Designing a minibinder against a Parabacteroides lipocalin-like protein

The target was a lipocalin/cytosolic fatty-acid binding domain-containing protein from Parabacteroides.

Target sequence: MNLKLTIFTYILLMNTSCIQRDIDKTTIKTIDIDKYMGKWFEIARIDHRFEHNLVGVTAQYTKLPNGKIQVINSGYWNDFSGDFKTAKGVAKITNASEPGKLKVSFFLWFYAEYNIMELDSKNYSYALIGSNTSEYLWILSRTPQLPEETIRLLLNKAEQRGYDISIVKRIKQKE

Starting binder: QDRSASVTYDPETGIVTVIGKDGDDVNVFEYTLKVAIGIAEALSKFAKENPGNKDLTEKTFSEKITQTAQAALIENSN

Co-folded model of the target and the binder:
Amino acid sequence: MNLKLTIFTYILLMNTSCIQRDIDKTTIKTIDIDKYMGKWFEIARIDHRFEHNLVGVTAQYTKLPNGKIQVINSGYWNDFSGDFKTAKGVAKITNASEPGKLKVSFFLWFYAEYNIMELDSKNYSYALIGSNTSEYLWILSRTPQLPEETIRLLLNKAEQRGYDISIVKRIKQKE
Amino acid sequence: QDRSASVTYDPETGIVTVIGKDGDDVNVFEYTLKVAIGIAEALSKFAKENPGNKDLTEKTFSEKITQTAQAALIENSN
Repeated sequence: MNLKLTIFTYILLMNTSCIQRDIDKTTIKTIDIDKYMGKWFEIARIDHRFEHNLVGVTAQYTKLPNGKIQVINSGYWNDFSGDFKTAKGVAKITNASEPGKLKVSFFLWFYAEYNIMELDSKNYSYALIGSNTSEYLWILSRTPQLPEETIRLLLNKAEQRGYDISIVKRIKQKE
Repeated sequence: QDRSASVTYDPETGIVTVIGKDGDDVNVFEYTLKVAIGIAEALSKFAKENPGNKDLTEKTFSEKITQTAQAALIENSN
């Protein structure tokens, strides 16, 4: 078997085993970005990298003088006694007419979508975040625990948008 | 394209700093060491799996590396 055929067959098999869905990525139409800043706890996610056991996952957002947003993602490997990991990157709003759609980067000039699809407009206490494809979804909360009824509501909205909520993973938080 | 990158490591803090310049757009990134290693491993894996297709490779790479770093949580392969 020649090398080209082997590589092509492997790539085809990997592509046919990875199903992406058409999803509704529409974002909130208005946001007070100052109220959105600060600390968020990750409550649940869709993560295509199944072998990662992450706890205490948080994001910290801070406005910068240049109009960008500093992003600090942190978490613990396996349990709260595990290695503490952190990454600092940057986010930006690229279209003022879509203030709920941001771009985020953690390396050089490479960006992914950051789509604020649902947001607690009264208290900014929870958010539903998407990226480029159905492979990525997050539920964020101001508190380490979010009421189950609120989680169920957000998951129903994600399902209506076309996400596969059967693969959503809950993230363990302190308290 | 006027792009450059630099990497430094501070052994007292254990922080890797990456500076990426794309024309006038300058971004500063910081990672704990194991996250930086995870990013480097993801880069190597992606390059091996996507030879020769620059447009597909760059788009897919941007999504994968950004999502990996957003998780902040890549297991080191020791």

All the structures here were modelled, so every effect on binding is a prediction rather than a measurement.

We began with V28I/F29S/L43Y, and predicted binding went far down. No reliable pose emerged. In the binder's third strand, F29 had lain against the target's G89 and S105 through L108, while V28 only grazed K88. L43, in the first helix, had touched the target's F107. Losing the aromatic ring is a plausible cause, but the mutations were not tested separately.

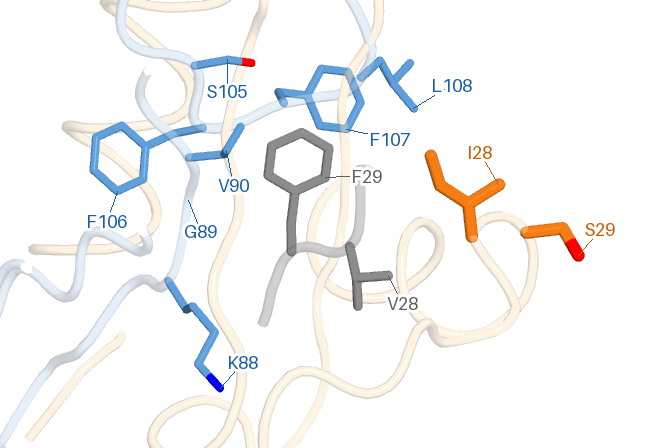
F29S and V28I laid onto the earlier pose near the target's K88 to V90 and S105 to L108, with old side chains gray, new ones orange and target residues blue. The close-ups each come from a single predicted structure, whose polar contacts are dashed; a bond that most other predictions lack is treated as absent in the text.

Next came V26A, whose predicted affinity roughly equalled the incumbent's. Either side chain at this third-strand position merely brushed the target's K68, so there was probably little to lose. We kept valine.

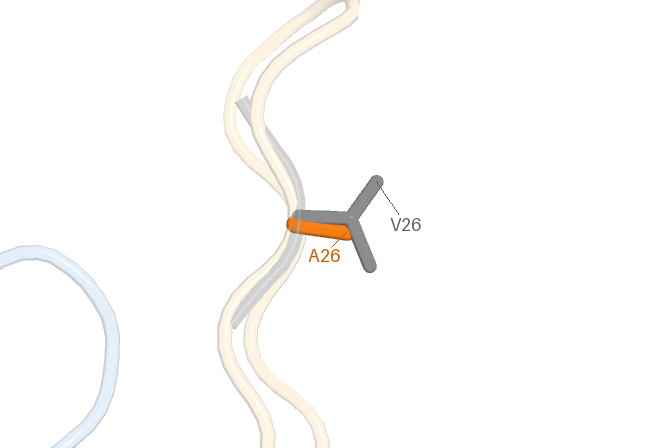
V26A, with no target residue close enough to be drawn.

In the K59E variant, modelled recognition of the target was essentially intact. K59, in the second helix, had no lasting contact, and glutamate put a negative charge near the target's E113. Polar contacts gained by the binder's D25 and N27 may have offset that repulsion. The incumbent stayed.

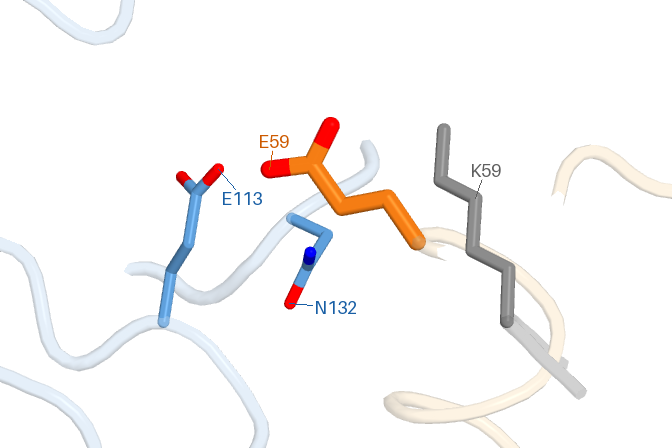
K59E near the target's E113 and N132, with the old binder laid onto the new pose.

Versus the incumbent, N27V was predicted to be a far stronger binder, and it took over. The third-strand asparagine had hydrogen-bonded to the target's K68 and Y111 and touched V90. Valine instead packed against K68, V90 and L108. The pose shifted: the binder's E30 lost its backbone pairing with the target's K88, while D25 gained a salt bridge to K92 and a hydrogen bond to Y111. The benefit may have come from this repositioning more than from valine itself.

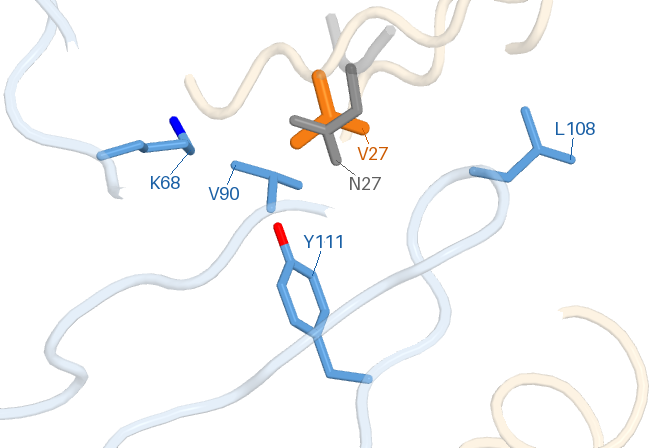
N27V with the target's K68, V90, L108 and Y111.

With I39L/L73N/E75L, predicted binding stayed put. Position 39, in the first helix, still touched the target's F107, and position 73, in the second, still touched A87. L75 added packing on the target's W77 and retained the backbone hydrogen bond to K85. With those contacts preserved, the combination seemed tolerable, but it was not adopted.

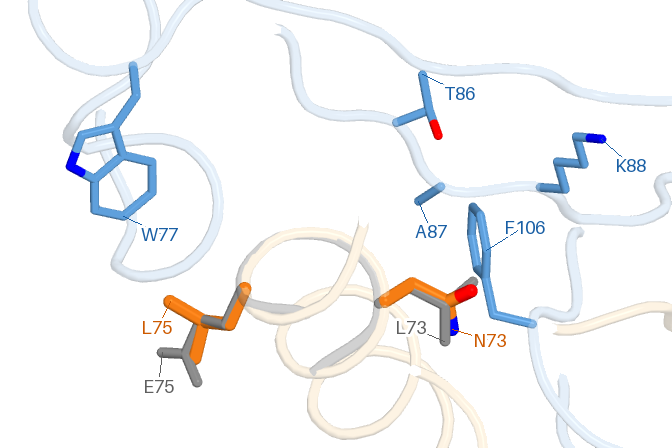
L73N and E75L among the target's W77, T86, A87, K88 and F106.

The affinity computed for A5P/T66Q/I74F trailed the incumbent's. In the first strand, proline kept alanine's contact with the target's L108. In the second helix, F74 reached further than isoleucine, adding the target's F50 and N73. However, Q66 lacked threonine's hydrogen bonds to the backbone of the target's F110 and Y111. That loss, or proline disturbing a strand, could explain the decline. We dropped all three.

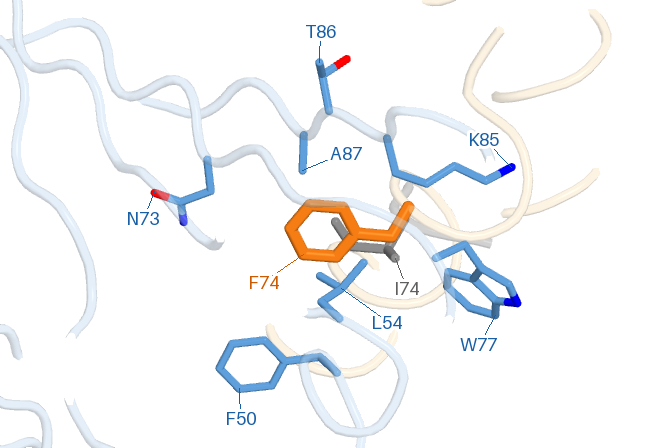
I74F among the target's F50, L54, N73, W77 and K85 to A87.

In the E12K variant, predicted recognition was about the same. Neither residue in this binder loop made a sustained contact with the target, which probably explains why reversing the charge mattered so little. E12 remained.

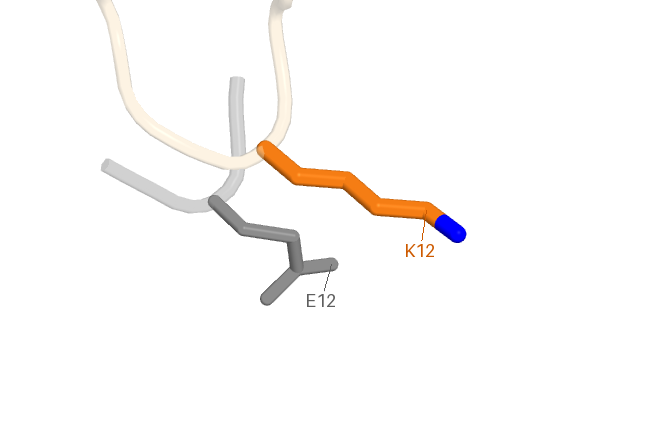
E12K, with no target residue near enough to appear.

Against the incumbent, R3L was expected to be a far weaker binder. Both first-strand residues touched the target's W109, but the pose moved, restoring the binder's E30 pairing with the target's K88 and breaking the D25 bridge to K92. Arginine can lay its flat, charged end against a tryptophan ring, and leucine may have been unable to hold the same arrangement. We kept R3.

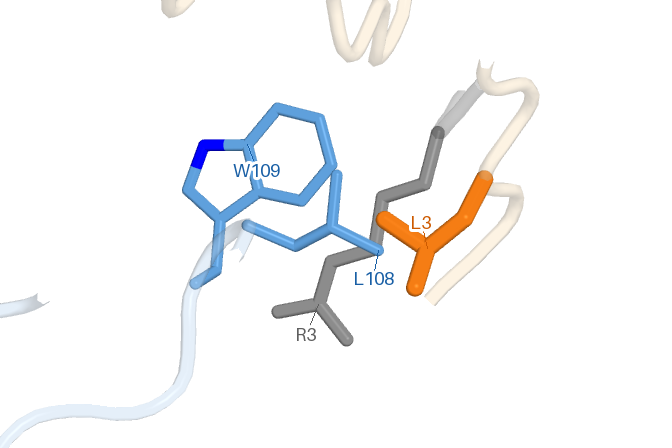
R3L beside the target's L108 and W109, with the old binder laid onto the new pose.

With Q67R, predicted binding went up, giving us a new incumbent. Glutamine in the second helix had rested against the target's F50 and Y136. Arginine kept that packing and added a hydrogen bond to S131. Its long side chain seems suited to lying along aromatic rings while reaching a polar partner.

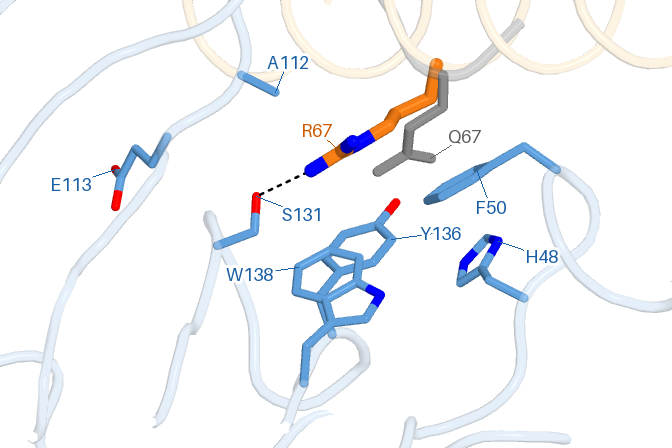
Q67R among the target's H48, F50, A112, E113, S131, Y136 and W138.

The modelled affinity of I65V about matched the incumbent's. Both residues packed from the second helix onto the target's F110, suggesting that isoleucine's extra carbon was dispensable. The mutation was not carried forward.

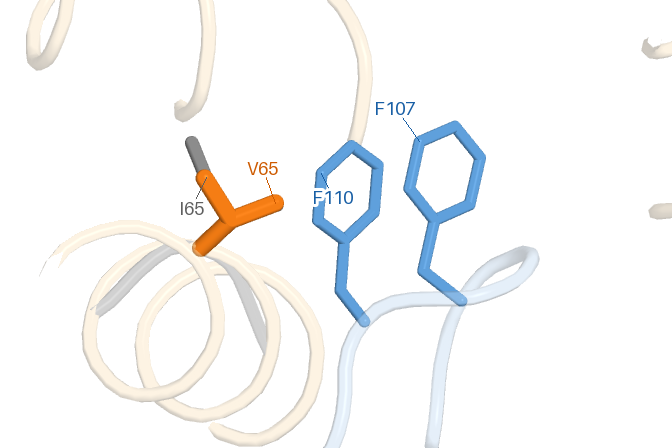
I65V beside the target's F107 and F110.

In the D22K variant, predicted recognition was far poorer. This second-strand position still touched the target's W109, but the binder adopted a different pose. That retained contact does not explain the loss, although a new positive charge might have disturbed the binder's R3, which shared the same tryptophan. D22 stayed.

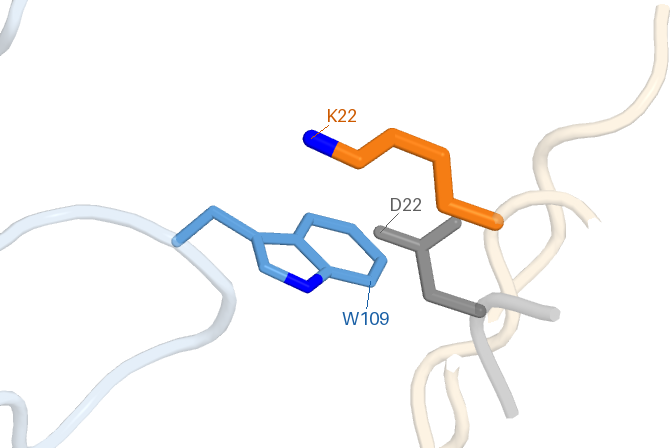
D22K beside the target's W109, with the old binder laid onto the new pose.

Compared with the incumbent, V18E was probably a far weaker binder in the model. The second-strand valine had packed on the target's L108. Glutamate touched it too and hydrogen-bonded to its backbone, but in a different pose. Placing a charge against this greasy patch likely cost more than the bond repaid, and we discarded it.

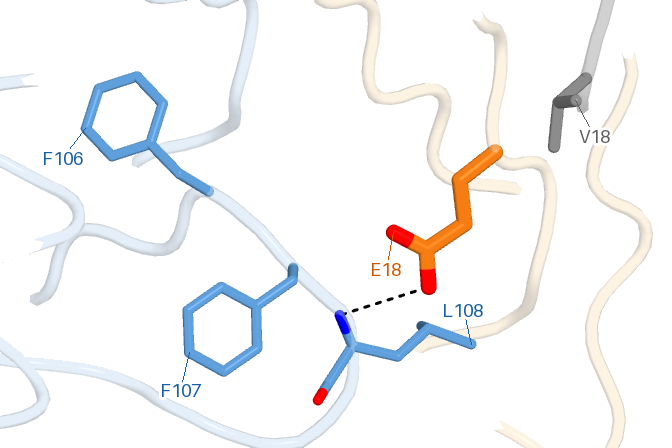
V18E near the target's F106, F107 and L108, with the old binder laid onto the new pose.

With R67H, predicted binding went down. Histidine still packed on the target's F50 and Y136 and also touched A112, but lost the hydrogen bond to S131. The binder's K59 also lost a salt bridge it had by then formed with the target's E113. As with glutamine, shorter reach may have been the limitation, so arginine remained.

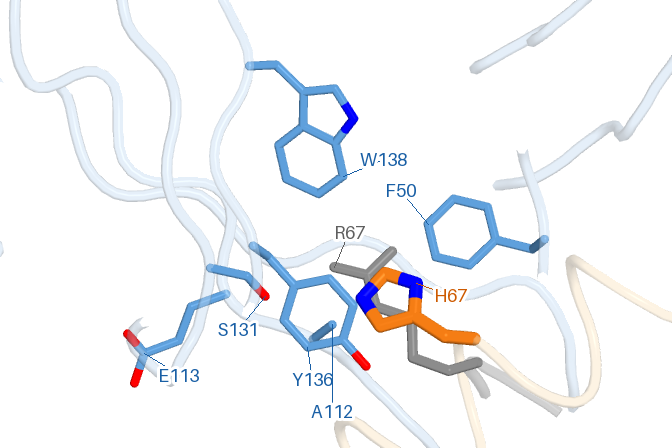
R67H among the target's F50, A112, E113, S131, Y136 and W138.

The affinity predicted for V18M was level with the incumbent's. Methionine packed on the target's F107 in place of L108. Taken with the glutamate result, this suggested that being nonpolar mattered more here than exact size. We retained valine.

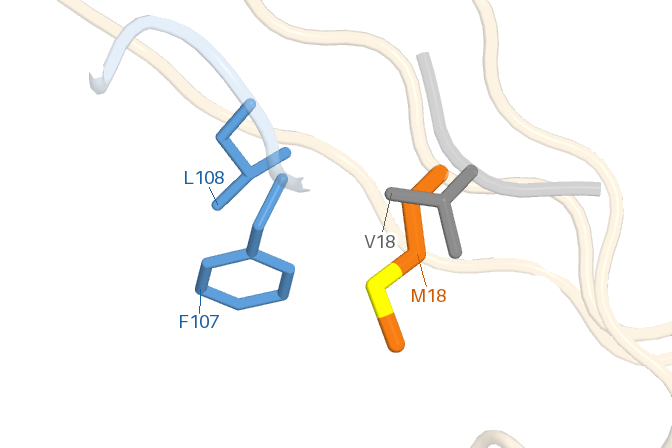
V18M beside the target's F107 and L108.

In the V27N/P51E/L73I variant, modelled recognition was better, and it became the incumbent. The restored N27 hydrogen-bonded to the target's K68, Y111 and the backbone of L108, and packed on V90. Binder loop position 51 had no steady contact before or after, and I73 kept leucine's packing on the target's A87 and F106. No single mutation can take the credit. Still, asparagine's return suggests that the earlier gain from valine depended on its surroundings.

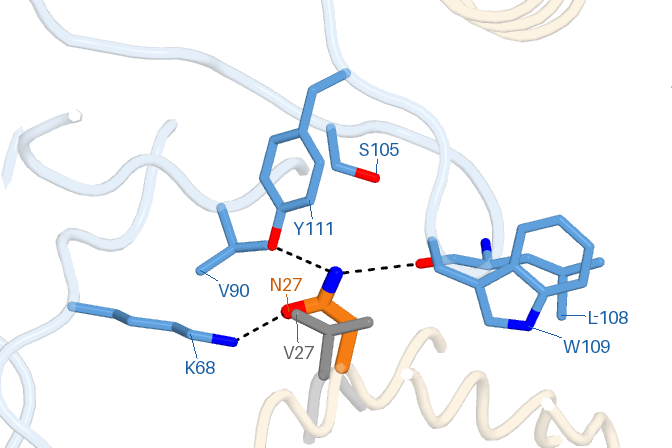
V27N among the target's K68, V90, S105, L108, W109 and Y111.

That design was the best overall, predicted to bind far better than the start and with a confidently modelled interface. Its net mutations were P51E/Q67R/L73I.

Final binder: QDRSASVTYDPETGIVTVIGKDGDDVNVFEYTLKVAIGIAEALSKFAKENEGNKDLTEKTFSEKITRTAQAAIIENSN

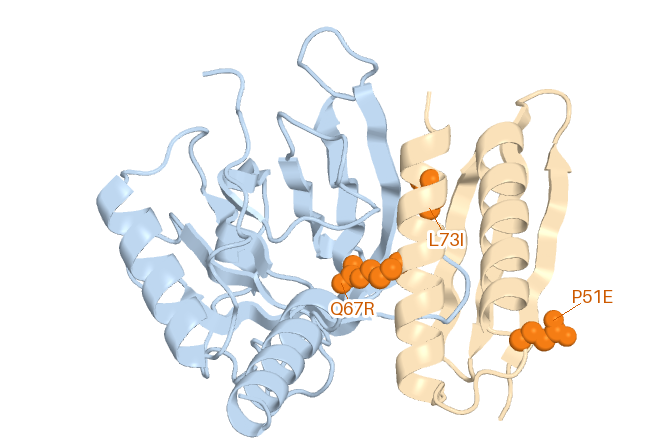
The final complex, with the target pale blue, the binder pale orange and side chains that differ from the start as orange spheres.

So what does this target want? The predictions favor covering its hydrophobic loop, F106 to Y111. The binder did so with aromatic F29 and Y31, nonpolar I39, L43, F61 and I65, and a nonpolar residue at 18, while R3 and D22 met the target's W109. Several of these roles rest on modelled contacts alone.

Around that patch, the predictions favor well-placed polar groups: arginine at binder position 67 reaching the target's S131 past F50 and Y136, threonine at 66 bonding to the loop backbone, and acidic D25 facing K68 and K92. Position 27 accommodated valine or asparagine depending on context, and I73 and I74 supplied packing around the target's A87.

The predictions argue against glutamate at binder position 18, lysine at 22, leucine at 3 and shorter side chains at 67. Shrinking F29 or replacing T66 also looks risky, though each was tried only alongside other mutations.